Minibinder design against a Gossypium RNase H type-1 domain-containing protein

The starting design is a helical minibinder of 76 residues that rests its first and third helices against an RNase H type-1 domain-containing protein from Gossypium. The target sequence may be a single domain of that protein.

Target: MMNEPLLSQNVMEKKWNKPPKGFIKINFDATVGENRIGYGMVVREEEGFVLGGGGGFKEGGMLVEEAECVAFEESIKVARRLQLKEHVLFEIDHVGLVNRLNNLVNDVTIIGARIKDCAAAFEFFNSANLIWTEWSCNKMAHLLCKKMYSEAKSSLFELDYPPKIHNTVISDVS

Starting design: MKNLTLSELRKIVIKRAKEKLSNFKKFKTDEEITEAAWKLYDELLKEHPNLKPQQVKMAKNLIKQLIDMFIYKRSQ

The predicted pose of the binder on its target:
Amino acid sequence: MMNEPLLSQNVMEKKWNKPPKGFIKINFDATVGENRIGYGMVVREEEGFVLGGGGGFKEGGMLVEEAECVAFEESIKVARRLQLKEHVLFEIDHVGLVNRLNNLVNDVTIIGARIKDCAAAFEFFNSANLIWTEWSCNKMAHLLCKKMYSEAKSSLFELDYPPKIHNTVISDVS
Amino acid sequence: MKNLTLSELRKIVIKRAKEKLSNFKKFKTDEEITEAAWKLYDELLKEHPNLKPQQVKMAKNLIKQLIDMFIYKRSQ
Repeated sequence: MMNEPLLSQNVMEKKWNKPPKGFIKINFDATVGENRIGYGMVVREEEGFVLGGGGGFKEGGMLVEEAECVAFEESIKVARRLQLKEHVLFEIDHVGLVNRLNNLVNDVTIIGARIKDCAAAFEFFNSANLIWTEWSCNKMAHLLCKKMYSEAKSSLFELDYPPKIHNTVISDVS
Repeated sequence: MKNLTLSELRKIVIKRAKEKLSNFKKFKTDEEITEAAWKLYDELLKEHPNLKPQQVKMAKNLIKQLIDMFIYKRSQ
């Protein structure tokens, strides 16, 4: 059976979804090169206003799973620096980290221990969860982690986000 | 509480921005949107005369984001 036109032609590429009312969404990502990783995160409230974000880099190679854990750890630090006491949704487009958080009892690895520490830090917030999303719904985080990787710099911003993400900020809320 | 937290101020500004979004079709030019947004900023400062410098900076930057969002939405 040939594909239905609706399945292949009428489905638009998914965009970032606004969090529920009263929630803050934090999108994050990591990019891995041969001798460096970059990580980035952006914090947005329910209407899509940017509250803060940033990212950084680390020299040295590491596995993708480890780099994503770094990005998660750093995202929690950013959220605490911004004094977010609301309901927080951490969101990434790689299912591996999310699955590991959901199976922590059976995860005795070093990365598992780091993820357990991240989960314990969720007590800082009113509530917190880590959820999966599609790659196309995480574009701002992609831009930020690649920026940090290529520039080999770490930076934080609040409401004055860098120009590189401006078009995505606007398009994600339309 | 007499003093607003950063979270409370953020929510207030966003609530007022939502009101402006419902009215963006009334604006004919980008300049009109800009003027409306800065009037909102002035109202916020009058309503909360004891804001700290960091809170004023937050409100100003949220207004700048509002301007950009309204201009984009009207152009669509």

On binder helix 1, S7 and R10 reach target E86, I14 lies against target E45 and F49, and K18 pairs with target E46 and E47. Helix 3 covers a more hydrophobic surface. Its M58, N61 and L62 gather around target L159, Q65 hydrogen-bonds to the target backbone, and D68, M69 and Y72 meet the target helix bearing H166, I170 and V173.

All structures and effects on binding described here are computed, not measured. Mutations are always in the binder, and each design is made from the current lead, which at first is the starting design.

1. The first design changes N to T at position 61, where the asparagine on helix 3 touches target L159. The modelled interface is essentially unchanged, and the mutation is not kept. T61 still meets L159 and also reaches target D160. Elsewhere, binder Y72 gains target S171, binder Q65 loses its packing against target V50, and binder K73 comes near the like-charged target K18. These small shifts may offset one another.

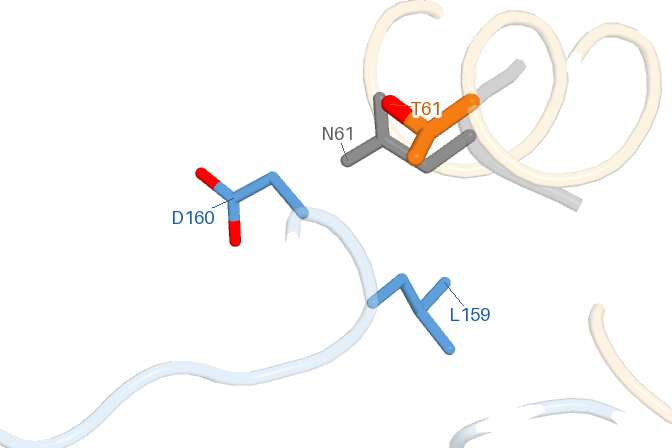
N to T at position 61, with the old side chain in gray, the new one in orange, and target L159 and D160 in blue. These views use one predicted model apiece and draw its polar contacts as dashes; the text follows the consensus of the predictions, so the two can differ.

2. K to S at position 52 is combined with M to I at position 69. K52 sits in a loop without lasting target contact, while M69 lies against target F49, I170 and V173. In silico the design is level with the current lead, which stays. Its placement on the target is uncertain, so this is weak evidence that isoleucine can replace the methionine.

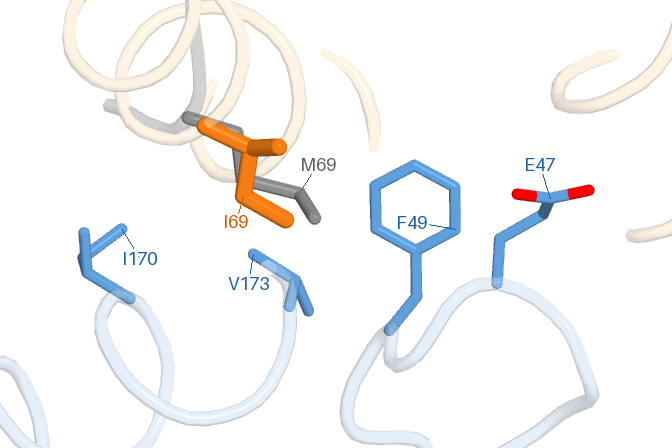
M to I at position 69, with target E47, F49, I170 and V173.

3. Helix 1 receives I to K at position 14 and K to E at position 18. I14 touches target E45 and F49, and binder K18 forms salt bridges with target E46 and E47. The modelled interface improves greatly, and this design becomes the current lead. K14 forms salt bridges with target E45 and E46 and lies along E47 and F49, whereas E18 makes no lasting contact. Binder R10 also gains a salt bridge to target E45, and binder L6 reaches target L159. Lysine probably suits position 14 because its hydrocarbon stem can cover the aromatic ring while its charged tip meets the acidic loop, although neither mutation is tested alone.

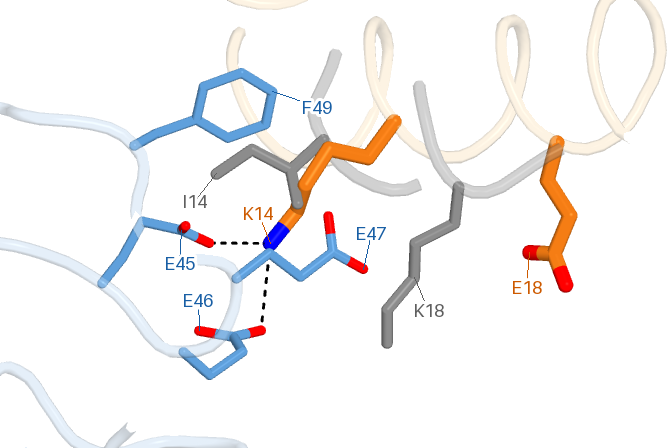
I to K at position 14 and K to E at position 18, with target E45, E46, E47 and F49.

4. This design pairs M to I at position 69 with Y to K at position 72. In the current lead, M69 touches target G48 and F49, and Y72 rests on target I170 and S174. It underperforms by a wide margin in silico and is dropped. No reliable binding arrangement emerges. Since the same isoleucine appears in design 2 without an evident cost, suspicion falls on losing the tyrosine ring over I170, but the two designs have different backgrounds and both have uncertain structures.

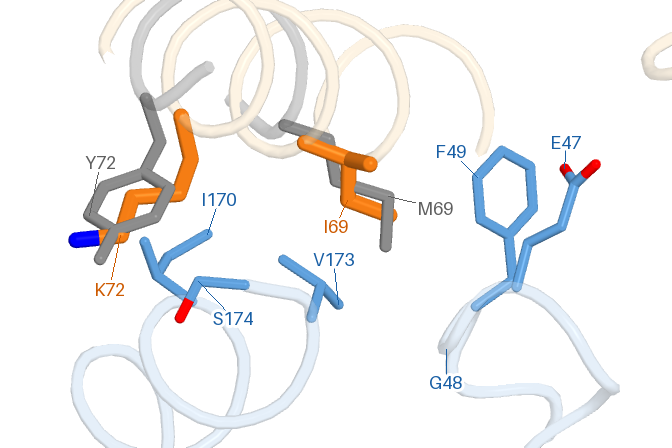
M to I at position 69 and Y to K at position 72, with target residues including G48, F49, I170 and S174.

5. The mutation here is Q to E at position 65. The glutamine nestles against target F49, V50 and Y161 and hydrogen-bonds to the backbone of V50 and L159. The modelled interface deteriorates sharply, so Q65 stays. The mutant cannot be placed with confidence, leaving only a chemical inference: glutamate has nearly the same shape, but it cannot donate a hydrogen bond and would bring a charge into a largely nonpolar site.

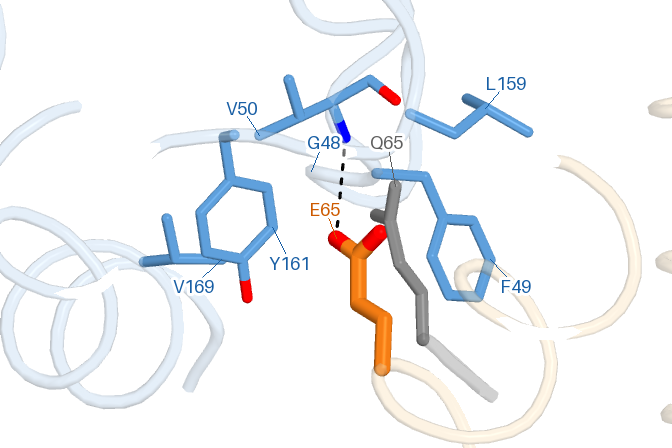
Q to E at position 65, with target residues including F49, V50, L159 and Y161.

6. F to L at position 70 alters a helix 3 residue that has no persistent contact with the target. The design outperforms the current lead in silico and replaces it. L70 also stays off the target, although binder L62 now touches target F49. The smaller side chain might let the helix settle differently, but the contacts offer no direct explanation.

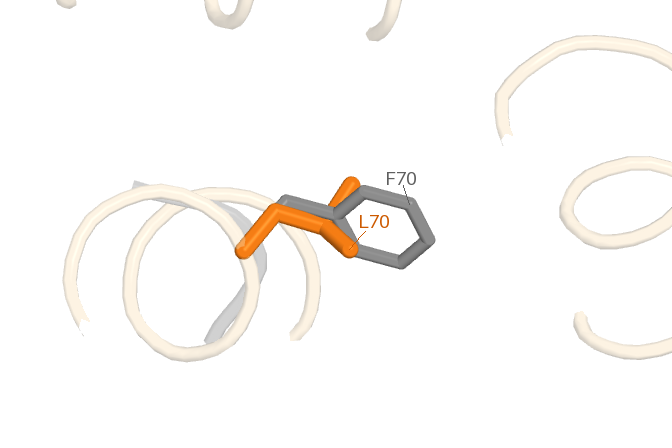
F to L at position 70, with no target residue near enough to be drawn.

7. M to L at position 58 comes with D to N at position 68. M58 leans on target L159, and D68 on target H166. Together the mutations make the modelled interface deteriorate, and neither is kept. L58 only grazes target E158 and L159, while N68 maintains contact with H166. The shorter reach of leucine may be responsible, though removing a negative charge beside the histidine could also contribute.

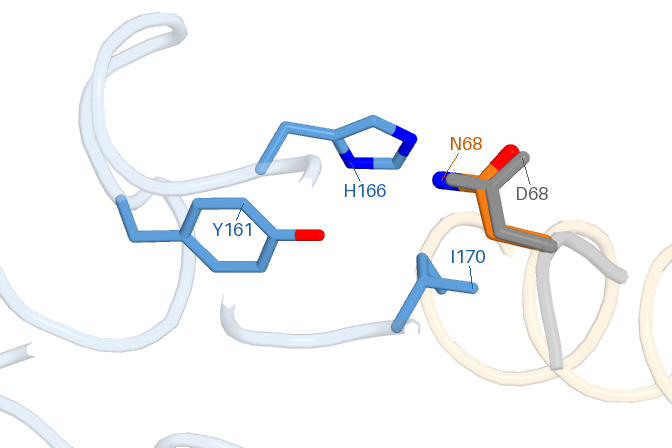
D to N at position 68, with target Y161, H166 and I170.

8. Two neighbours change, D to A at position 68 and M to V at position 69. D68 touches target H166, and M69 spans target G48, F49 and V173. This design underperforms in silico and is set aside. A68 has only marginal contact with target H166 and I170, V69 retains just V173, and binder L62 loses target F49. Thinner coverage of F49 is a plausible cause, but the two mutations cannot be separated here.

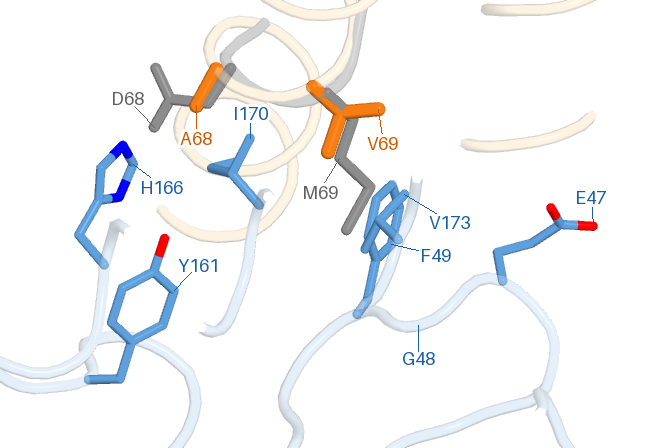
D to A at position 68 and M to V at position 69, with target residues including G48, F49, H166 and V173.

9. S to R at position 7 is made alongside I to L at position 33. S7 hydrogen-bonds to target E86, while I33 on helix 2 has no regular target contact. The modelled interface improves, and both mutations pass into the current lead. R7 lies against E86 and forms a salt bridge with it, and L33 remains out of contact. The new charge pair is the likelier source of the gain, although an indirect effect of L33 is possible.

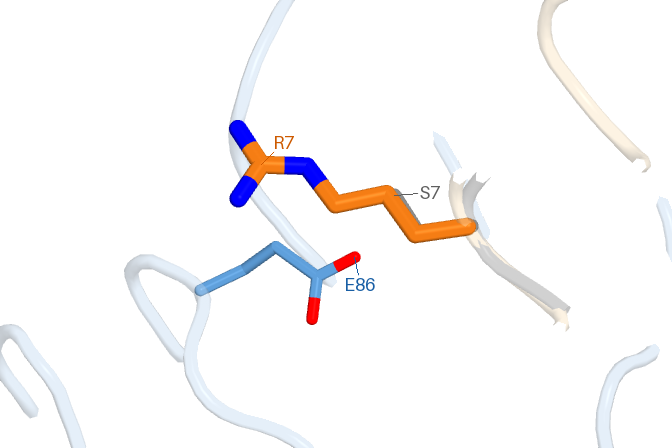
S to R at position 7, with target E86.

10. This design carries K to S at position 52 and N to S at position 61. The loop lysine does not engage the target, and N61 touches target L159. Performance in silico hardly moves, and the current lead stands. S52 is likewise unengaged, while S61 keeps L159 and adds a hydrogen bond to target D160. That bond may gain little because water could satisfy the same groups.

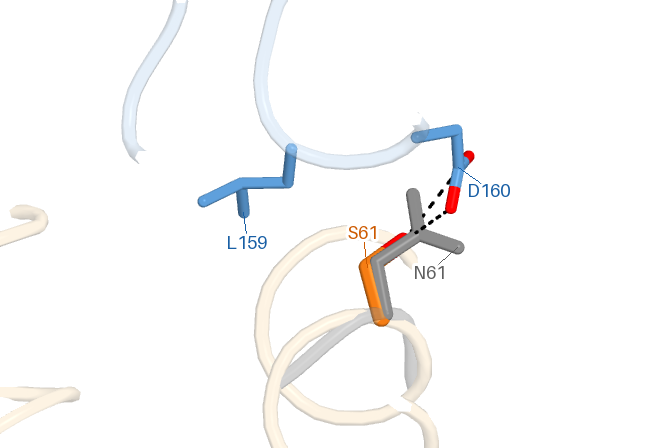
N to S at position 61, with target L159 and D160.

11. N to S at position 61 is now made alone, again replacing the asparagine beside target L159. The modelled interface holds steady, and the mutation is not adopted. S61 again touches L159 and hydrogen-bonds to target D160. With designs 1 and 10, this suggests that position 61 accepts several small polar residues and that the serine at position 52 has little effect.

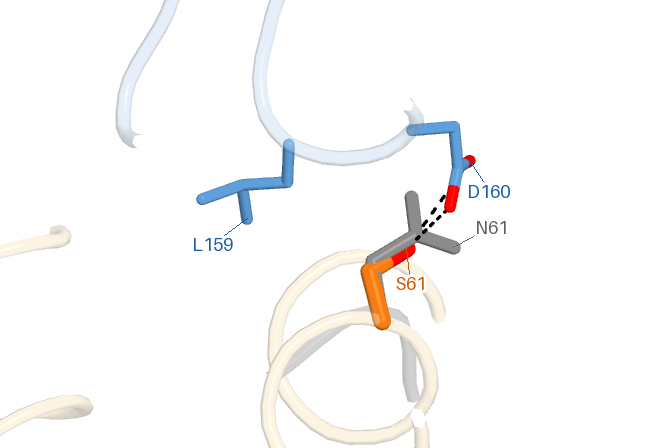
N to S at position 61, shown beside target L159 and D160.

12. L to V at position 6 accompanies D to A at position 68. L6 reaches target L159, and D68 meets target H166. The pair underperforms in silico and is discarded. V6 no longer holds contact with the target, A68 merely brushes target H166 and I170, and binder R10 loses its salt bridges to target E45 and E46. The shorter valine may loosen the seating of helix 1, though the alanine could share the blame.

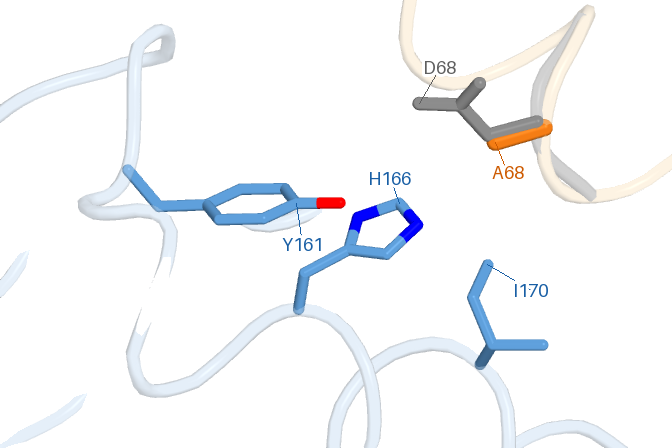
D to A at position 68, with target Y161, H166 and I170.

13. L to G at position 66 is combined with D to A at position 68, replacing side chains that touch target F49 and H166, respectively. The design roughly matches the current lead in silico and is not carried forward. G66 and A68 make only faint contact, and binder L6 loses target L159. The contacts do not explain why these losses are tolerated, and glycine usually destabilizes a helix as well. The result cautions against blaming A68 alone for designs 8 and 12.

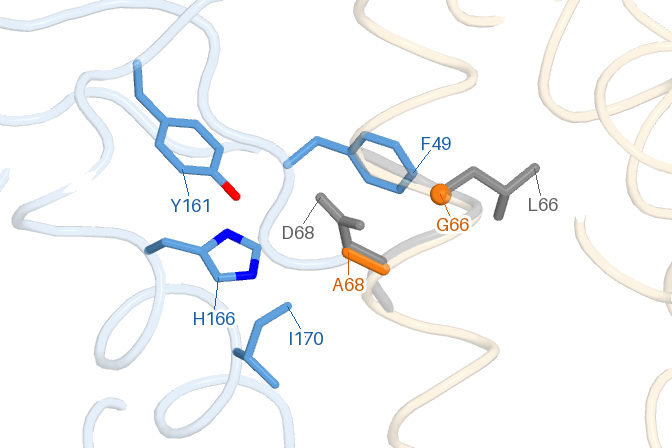
L to G at position 66 and D to A at position 68, with target F49, Y161, H166 and I170.

14. L to I at position 9 changes a helix 1 residue with no sustained target contact. There is no appreciable change in the modelled interface, and L9 is retained. I9 does not engage the target either, as might be expected of a conservative swap outside the binding surface.

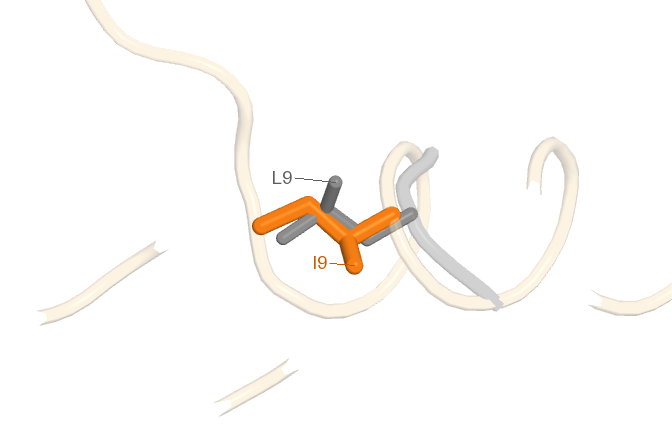
L to I at position 9, with no target residue close enough to be drawn.

15. Q to V at position 65 replaces the glutamine that touches target F49, V50 and Y161 and bonds to the backbone of V50 and L159. The modelled interface deteriorates severely, and the current lead is kept. V65 still touches F49 and Y161, but the backbone hydrogen bonds disappear and the binder shifts. Binder R10 loses its salt bridges to target E46 and E86, and binder N61 leaves target L159. New contacts from binder L6 to target E158, and from binder D68 to target H166 and I170, evidently do not compensate. Together with design 5, this suggests that the glutamine amide holds the binder in register.

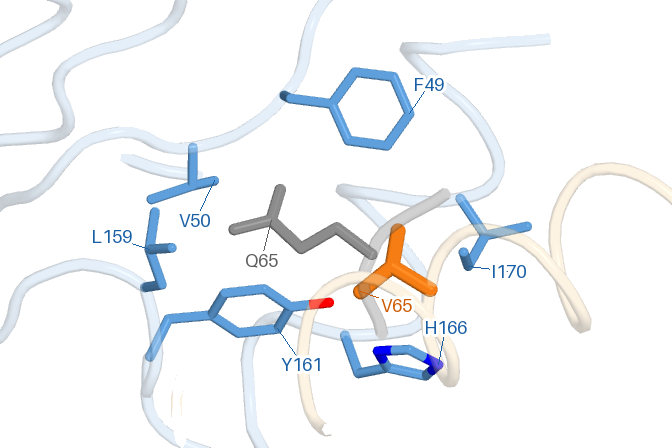
Q to V at position 65, with target residues including F49, V50, L159 and Y161.

The best overall is design 9, which far outperforms the starting design in silico and has a confidently predicted interface. It carries S to R at position 7, I to K at position 14, K to E at position 18, I to L at position 33 and F to L at position 70.

Final design: MKNLTLRELRKIVKKRAEEKLSNFKKFKTDEELTEAAWKLYDELLKEHPNLKPQQVKMAKNLIKQLIDMLIYKRSQ

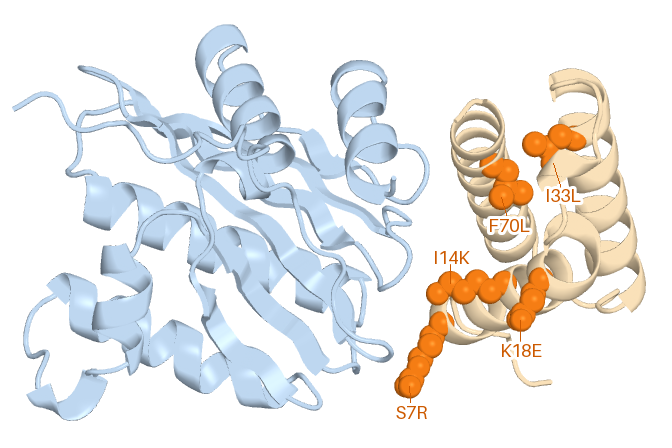
The whole final complex, with the target in pale blue, the binder in pale orange and the side chains that differ from the start as orange spheres.

Against this target, the predictions favor long, positively charged side chains on binder helix 1: R7 facing target E86, R10 reaching E45, E46 and E86, and K14 pairing with E45 and E46 while covering F49. The gains with R7 and K14 each come with a second mutation, so their individual shares are inferred. On helix 3, the clearest preference is glutamine at position 65, whose neutral amide bonds to the target backbone. Both glutamate and valine are predicted to be very costly there.

Around that glutamine, the favored design covers target L159 and F49 with binder L6, M58, L62 and M69, and target I170 with the aromatic Y72. The predictions argue against reducing the reach of positions 6, 58 and 69 or placing lysine at 72, although this evidence comes from paired mutations and is ambiguous for isoleucine at 69. Aspartate is a reasonable choice at 68 without appearing essential, position 61 tolerates small polar residues, and leucine is favored over phenylalanine at 70 even though neither engages the target.